A glutamate in the loop between two helices is the landmark of this site, with small residues, a second glutamate and a pair of prolines around it. The target is a bacterial SCP orthologue domain-containing protein from Actinomycetes, and the binder is an antibody Fv. Every structure and binding effect here was computed, not measured.

Target: MPAQPIPAEELRAAVEPVRAWLAGEAEQPPRAAVGAAVKTSARWLAQQAPGRSVEVRVPPHVAVQCIAGPRHTRGTPPNVVETDAATWLRLATGTLDWATAAADGKLTASGNRADLSGHLPLSPLSPSGRHRGQKPSPG

Starting Fv: VH: QVQLVQSGAEVKKPGASVKVSCKASGYDFTFSNSHWVRQAPGQGLEWMGRISYYTGRTKYAPRLQDRVTMTRDTSTSTVYMELSSLRSEDTAVYYCARSGDDNDDYWGQGTTVTVSS VL: DVVMTQSPLSLPVTLGQPASISCKSSQSVVKYGRYTYLNWFQQRPGQSPRRLIYEVSIRDSGVPDRFSGSGSGTDFTLKISRVEAEDVGVYYCMQIVQLPNTFGQGTRLEIK

Folding the sequences together gives this model.
């Protein structure tokens, strides 16, 4: 049986238990909730941008291949993006942008094609109409 | 090294207020929640409340909500807990605690507040 | 509020013997149908608390494997398979399913 595509509603449902945490409004989520959100969102990206030119790693949860283009060949650096779970999910939901995450050392992007800023945030998770956790208020 | 460093011990009279600071260093706590927990001598732990470092929003234990205020200063990576109208039963060690995105648990060293006439 | 009830409150144990601490919550600490929000803390004499176990059974980094957590729903247990001298202290369960977060009363473990 071929794998079923991930519908946008499944992606939104997988991320919902972690959204308040990503916005700085809730306690640490259970490890399984974080894992489900990471796996589903990374696999959704690979579904929407299929290919083998970039590897996205979010250890220990998932690694996916994505983005059309030439495969890594011997003698050139591989195209790898690596983040922790919180950073990946903040990129995926739009809480944190790519440039800020890179400047702050929250992601590693190695190789000439390892820039996913054009693919993030994931459109079903976009902050339009749903985003909370805006910039901090003066205290 | 990740540290939460609290302000020093305080001795207060009944009816006064106390403000305890908790400065974070060595980690980016932008999206963390800071919790305050106190422990009276010989007693267990009591959760007092939390402040979202990112938004500044607070939630307080109902028993204390009329007397406690939590604030933060993002320019210094510091959160504060202020308790007003002090009574002798507020004598305790006051701890701050934060969870980072690394799912690790960080605690300050504790601040002893003594309320006596 | 969720009331967390520990037993025993005082637990004298012979070195090398097992210890078991019970924690019962007044209501479910499960959210989203399956995620259990129950932690265990240790406080050694004169020190700040530290988390030992999160999500019922997952040991924090650096926690010896003689510590284990189990349980479901409203009934939870912390076990120490072989008590060592460094295990002296007070143990607290804590629910984080809802605010206010609440601790159990604490179980004081002592070497007899």
């Amino acid at each position: 049986m071929p794998a079923q595509p991930i519908p946008a509603e499944e992606l939104r449902a997988a991320v919902e238990p972690v959204r308040a945490w990503l916005a700085g409004e809730a306690e640490q989520p259970p490890r399984a909730a974080v894992g489900a959100a990471v796996k589903t969102s990374a696999r959704w990206l690979a579904q929407q941008a299929p290919g083998r030119s970039v590897e996205v790693r979010v250890p220990p949860h998932v690694a996916v291949q994505c983005i059309a283009g030439p495969r890594h060949t011997r003698g050139t650096p591989p195209n790898v993006v690596e983040t922790d779970a919180a950073t990946w999910l903040r990129l995926a939901t739009g809480t944190l942008d790519w440039a800020t995450a890179a400047a702050d050392g929250k992601l590693t992007a190695s190789g000439n094609r390892a820039d996913l800023s054009g693919h993030l945030p994931l459109s079903p998770l976009s902050p339009s109409g749903r985003h909370r956790g805006q910039k901090p208020s003066p205290g | 090294q990740v540290q939460l460093v609290q302000s020093g011990a305080e001795v207060k009279k009944p009816g006064a207020s106390v403000k305890v600071s908790c400065k974070a260093s060595g980690y980016d706590f932008t999206f963390s929640n800071s919790h305050w927990v106190r422990q009276a001598p010989g007693q267990g732990l009591e959760w007092m409340g939390r402040i979202s470092y990112y938004t500044g929003r607070t939630k307080y234990a109902p028993r204390l909500q009329d007397r406690v205020t939590m604030t933060r200063d993002t320019s210094t990576s510091t959160v504060y807990m202020e308790l007003s109208s002090l009574r002798s039963e507020d004598t305790a060690v006051y701890y701050c605690a934060r969870s980072g995105d690394d799912n690790d648990d960080y605690w300050g060293q504790g601040t002893t507040v003594t309320v006596s006439s | 509020d969720v009331v967390m009830t520990q037993s025993p409150l005082s637990l004298p144990v012979t070195l090398g013997q097992p210890a078991s601490i019970s924690c019962k919550s007044s209501q479910s600490v499960v959210k989203y149908g399956r995620y259990t929000y129950l932690n265990w803390f240790q406080q050694r004499p004169g020190q700040s608390p530290r988390r030992l176990i999160y999500e019922v059974s997952i040991r924090d980094s650096g926690v010896p494997d003689r510590f284990s957590g189990s349980g479901s729903g409203t009934d939870f247990t912390l076990k120490i398979s072989r008590v060592e001298a460094e295990d002296v202290g007070v143990y607290y369960c804590m629910q984080i399913v809802q605010l206010p977060n609440t601790f159990g009363q604490g179980t004081r473990l002592e070497i007899k």

H: and L: mark heavy- and light-chain residues, target residues carry no prefix, and numbering is sequential along each chain. At the start, that glutamate, Glu27, hydrogen-bonded to H:His35. The heavy chain also covered Gly24 to Gln28 and reached Arg90, while the light chain lay over Pro17 and Pro30 to Ala33.

Predicted affinity for the H:Phe31Asn + L:Tyr35Ala mutant fell far below that of the start. H:Phe31 had rested against Arg90 and Thr95, and L:Tyr35 against Pro30, Ala32 and Ala33. The mutant could not be placed reliably on the target. Removing both rings presumably cost too much packing, though their shares can't be separated.

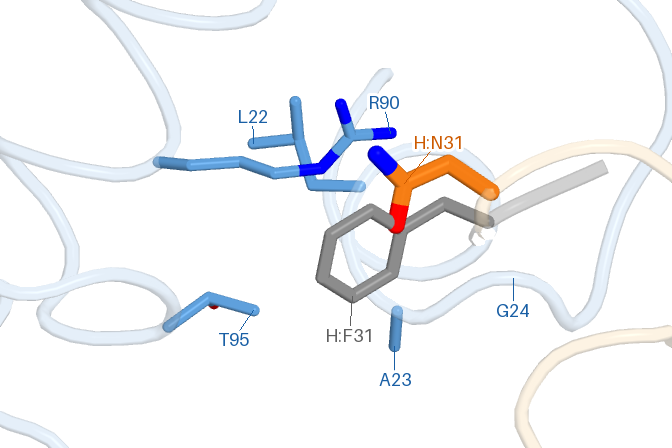
H:Phe31Asn laid onto the earlier pose near Arg90 and Thr95, with the old side chain gray, the new one orange and target residues blue. These views use one predicted model apiece and draw its polar contacts as dashes; a bond that most other predictions lack is treated as absent in the text.

If I had to sum up the prediction for H:Asn33Thr in a word, it'd be better. In CDR-H1, the asparagine had hydrogen-bonded to the backbone of Ala26, whereas threonine bonded to both Gly24 and Ala26. H:Ser52 and H:Tyr54 gained bonds to the backbone of Ala23 and Thr95, respectively, although H:Phe31 left Thr95. A shorter side chain may have let the target loop settle closer. This became the running best.

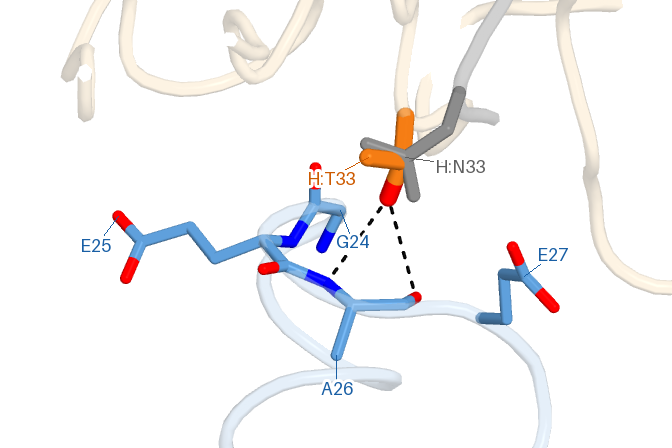
H:Asn33Thr beside the target loop from Gly24 to Glu27.

With H:Tyr53Ser + H:Ser99Tyr on the binder, computed affinity decreased sharply relative to the running best. H:53 only grazed Gly24 either way. The new CDR-H3 tyrosine pressed against Glu27, which serine had hardly reached, but H:Asp101 lost its salt bridge to Arg90 and H:Asn103 its packing against Gln28. The added bulk may have displaced CDR-H3.

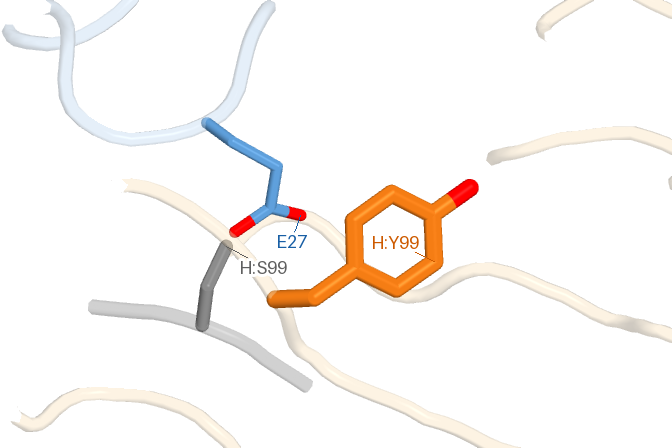
H:Ser99Tyr next to Glu27, with the old binder laid onto the new pose.

Carrying H:Phe31Tyr + L:Leu38Phe, the binder was predicted to attach more firmly. Both rings at H:31 lay against Arg90, a common pairing of aromatic and cation, and neither residue at L:38 held a steady target contact. H:Tyr54 gained packing against Ala23, but the contacts don't show which edit helped. Both were carried forward.

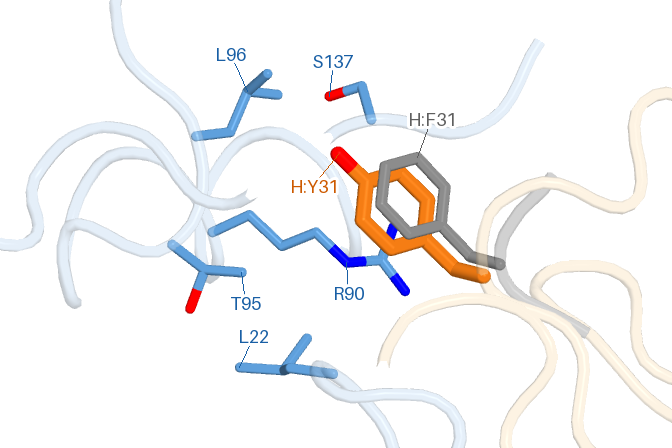
H:Phe31Tyr among Leu22, Arg90, Thr95 and Leu96.

The modelled affinity conferred by H:Asp28Glu + H:Gly100Trp trailed far behind that of the running best. H:Asp28 had formed a salt bridge with Lys106, and the backbone of H:Gly100 a hydrogen bond with Trp21. No trustworthy binding arrangement emerged. Since glutamate keeps the charge, I suspect the tryptophan, which needs much more room and allows fewer backbone shapes than glycine.

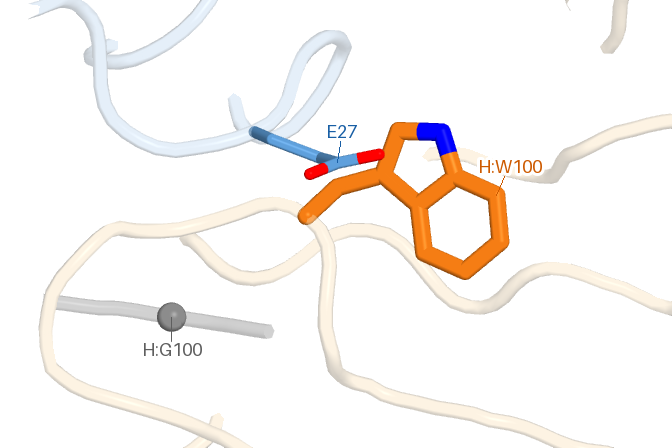
H:Gly100Trp laid onto the earlier pose near Glu27.

Predicted affinity for H:Thr33Ser + H:Tyr54Val stayed about the same. Serine sat against Ala26 without threonine's hydrogen bonds, while valine gave up Thr95 and only brushed Ala23. Those lost contacts were apparently dispensable, unless the edits offset each other. Neither edit was kept.

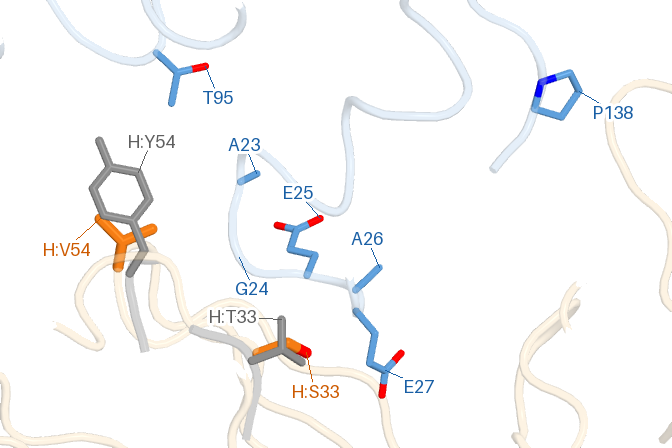
H:Thr33Ser + H:Tyr54Val with Ala23 to Glu27 and Thr95.

For L:Tyr32Thr, the one-word prediction was worse. This CDR-L1 tyrosine had covered Pro17, but threonine made no lasting contact, and L:Tyr35 came off Pro17 too. Aromatic rings stack well on proline, and threonine was probably too short to substitute.

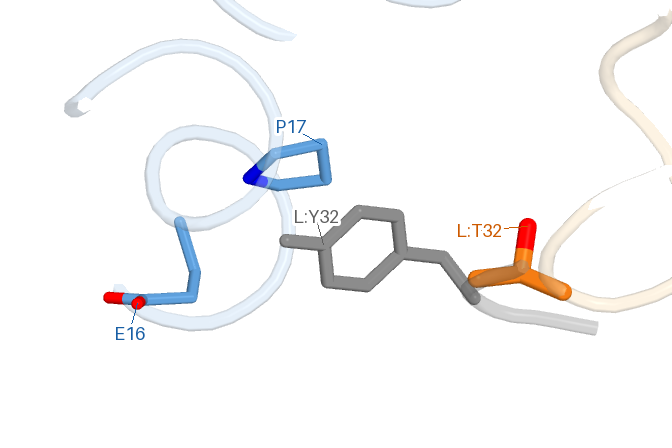
L:Tyr32Thr opposite Glu16 and Pro17.

With H:Thr33Tyr + H:Asp101Asn, expected affinity decreased steeply relative to the running best. H:Thr33 had bonded to the loop backbone, and H:Asp101 had touched Ala86 and paired with Arg90. The mutant's placement was too uncertain to read contacts from. Crowding at H:33, loss of the negative charge, or both could be responsible.

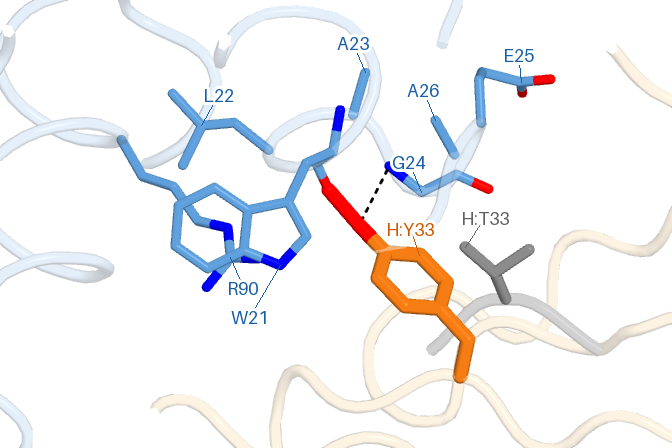
H:Thr33Tyr with Trp21 to Ala26 and Arg90.

Carrying H:Ser32Arg + L:Tyr37His, the binder was modelled as attaching far less firmly. H:32 stayed at the fringe of Gly24. L:Tyr37 had leaned on Pro30, whereas histidine merely skimmed Gln28 to Pro30, and packing elsewhere against Pro17, Gln28 and Arg31 was lost. The smaller, more polar ring may suit proline poorly, though the arginine could also have contributed.

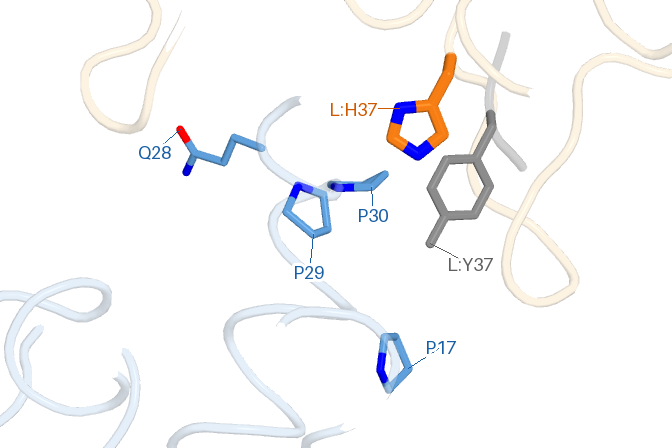
L:Tyr37His near Pro17, Gln28, Pro29 and Pro30.

The computed affinity conferred by H:Ser52Met + L:Ile96Lys trailed that of the running best by a wide margin. In CDR-H2, methionine lay against Gly24 and Ala26 but lacked serine's hydrogen bonds to the Ala23 and Gly24 backbone. In CDR-L3, lysine kept isoleucine's contact with Glu27 and added a salt bridge. That charge pair seemingly couldn't make up for a disturbed fit around the loop.

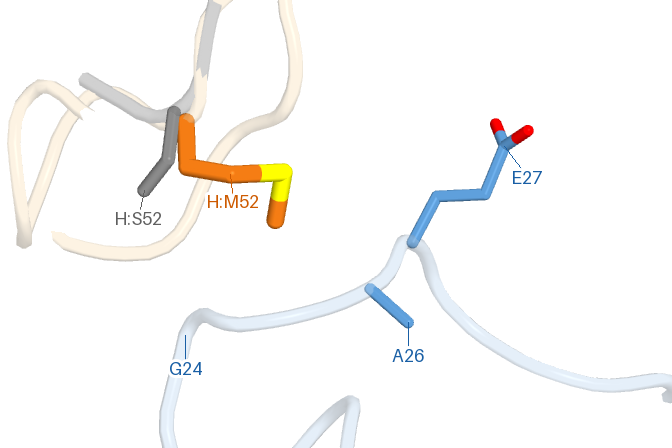
H:Ser52Met with Gly24, Ala26 and Glu27, the old binder laid onto the new pose.

Predicted affinity for H:Tyr31Arg + L:Tyr54Leu went down a long way. Arginine still touched Arg90, but put a positive charge beside it where the ring had been, making repulsion a plausible cause. H:Tyr54 also lost its bond to Thr95. The light-chain edit, in the framework, removed a glancing contact with Arg31.

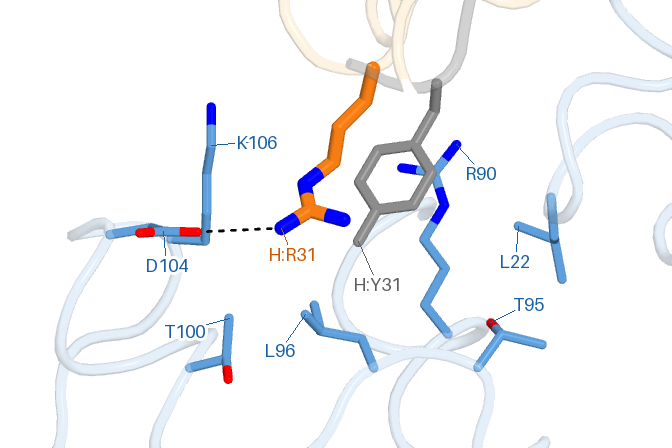
H:Tyr31Arg near Arg90, Thr95, Leu96 and Lys106.

In a word, H:Thr33Ala + H:Tyr53Phe was predicted to be better. Alanine nestled against Ala26 in place of threonine's hydrogen bonds, and phenylalanine just reached Gly24, where tyrosine had made no steady contact. Neither edit was isolated, but the series at H:33 suggests that compactness mattered more than side-chain hydrogen bonding. Both edits joined the running best.

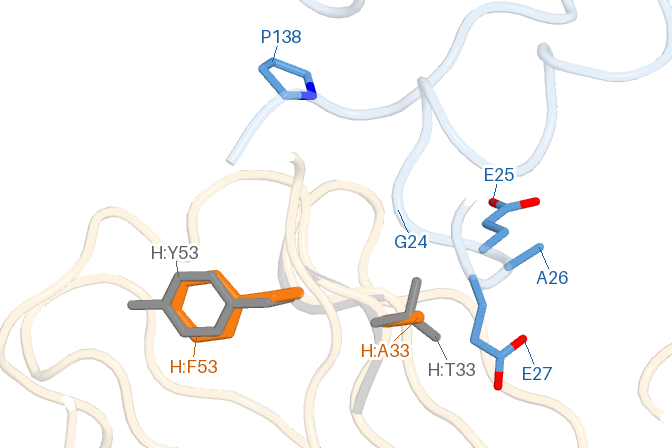
H:Thr33Ala + H:Tyr53Phe alongside Gly24 to Glu27.

With H:Tyr31Ser + L:Thr36Leu on the binder, modelled affinity decreased greatly relative to the running best. Serine scarcely reached Arg90, where the ring had packed, and H:Tyr54 let go of Thr95. L:36 remained marginal to Pro30 either way, so the missing ring seems the likelier cause.

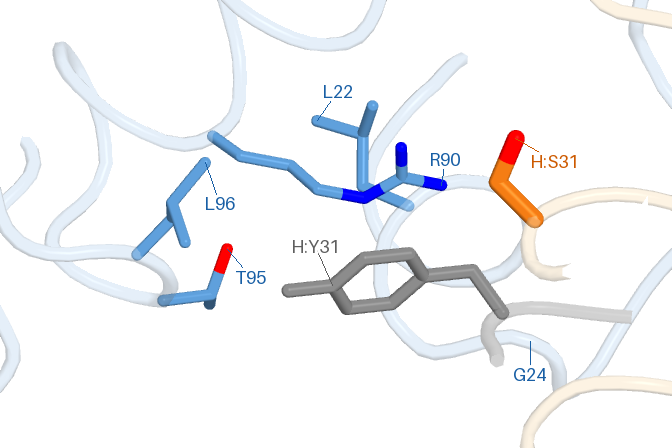
H:Tyr31Ser with Leu22, Gly24, Arg90 and Thr95.

Carrying L:Tyr35Phe + L:Asn101Val, the binder was expected to attach less firmly. Phenylalanine preserved the packing against Pro17, Pro30, Ala32 and Ala33. Valine lost asparagine's faint contact with Glu27, and H:His35 stopped packing against that glutamate. This hints at a poorer Glu27 pocket, without ruling out a role for the missing hydroxyl.

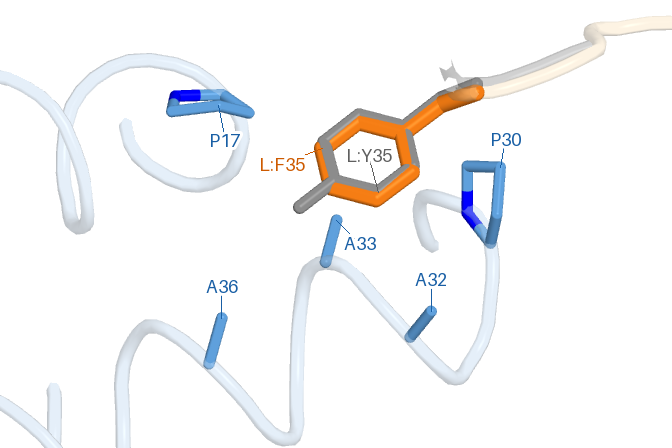
L:Tyr35Phe among Pro17, Pro30, Ala32 and Ala33.

The predicted affinity conferred by L:Tyr37Arg trailed that of the running best. Arginine gave up the ring's hold on Pro30 and only brushed Glu27 to Pro29. Glu27 gained a hydrogen bond with L:Asn39 and a salt bridge with L:Arg51, but parted from H:His35. The new polar contacts were apparently worth less than the arrangement they replaced.

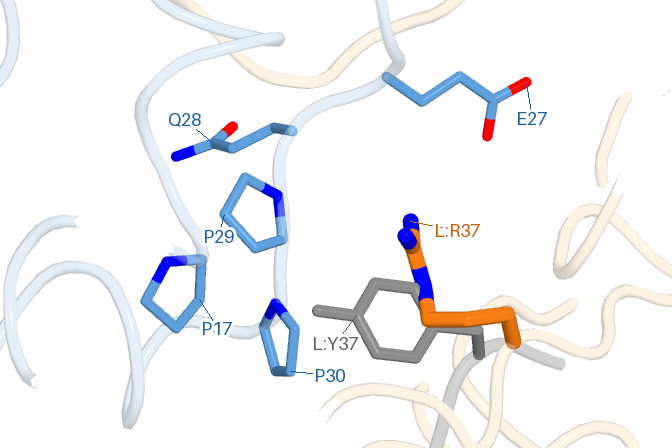
L:Tyr37Arg with Pro17 and Glu27 to Pro30.

Predicted affinity for H:Tyr54Phe + L:Ile58Asn was essentially unchanged. Phenylalanine still lay against Ala23 and Thr95, minus the hydrogen bond, and asparagine dropped isoleucine's contact with Arg31, while L:Tyr32 picked up Glu16. Neither lost contact looked essential, and the running best stayed as it was.

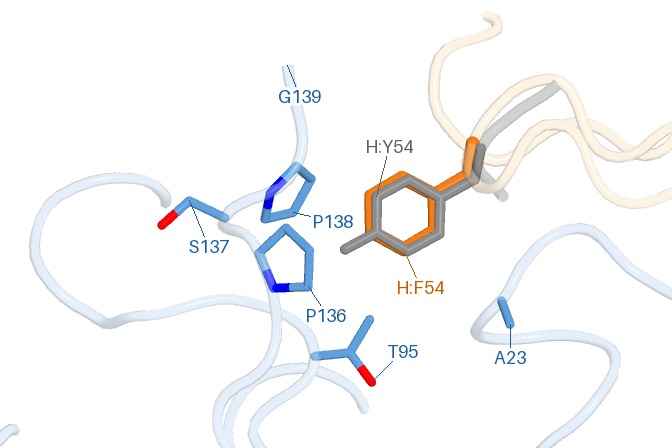
H:Tyr54Phe near Ala23, Thr95 and Pro136 to Gly139.

The best design overall was the start plus H:Phe31Tyr + H:Asn33Ala + H:Tyr53Phe + L:Leu38Phe. It was predicted to bind far better than the start, with a confidently modelled interface.

Final Fv: VH: QVQLVQSGAEVKKPGASVKVSCKASGYDFTYSASHWVRQAPGQGLEWMGRISFYTGRTKYAPRLQDRVTMTRDTSTSTVYMELSSLRSEDTAVYYCARSGDDNDDYWGQGTTVTVSS VL: DVVMTQSPLSLPVTLGQPASISCKSSQSVVKYGRYTYFNWFQQRPGQSPRRLIYEVSIRDSGVPDRFSGSGSGTDFTLKISRVEAEDVGVYYCMQIVQLPNTFGQGTRLEIK

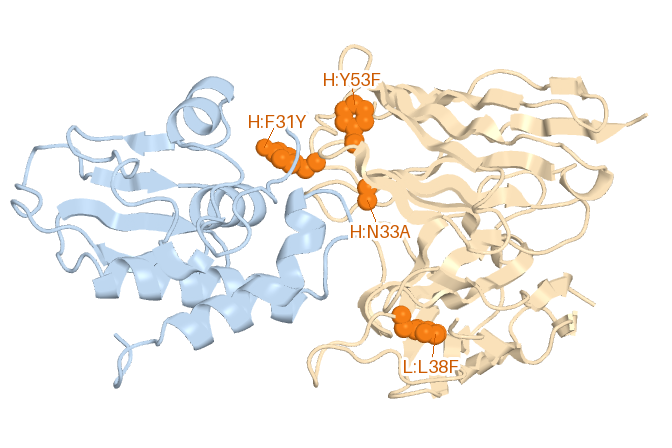
The final complex, with the target pale blue, the binder pale orange and side chains that differ from the start as orange spheres.

For this target, the predictions favor compact side chains against the Ala23 to Ala26 backbone: alanine at H:33 and a hydrogen-bonding serine at H:52. They favor aromatic rings at H:31 against Arg90, and at L:32, L:35 and L:37 over Pro17 and Pro30. The best model also met the target's charges, pairing H:Asp101 with Arg90, H:Asp28 with Lys106, H:Arg57 with Glu25 and L:Glu55 with Arg31, while H:His35 held Glu27. H:54 and L:58 looked more forgiving.

With the caveat that most edits came in pairs, the predictions argue against bulk at H:33, H:52, H:99 or H:100, against positive charge beside Arg90, and against trading a well-seated ring for new polar contacts.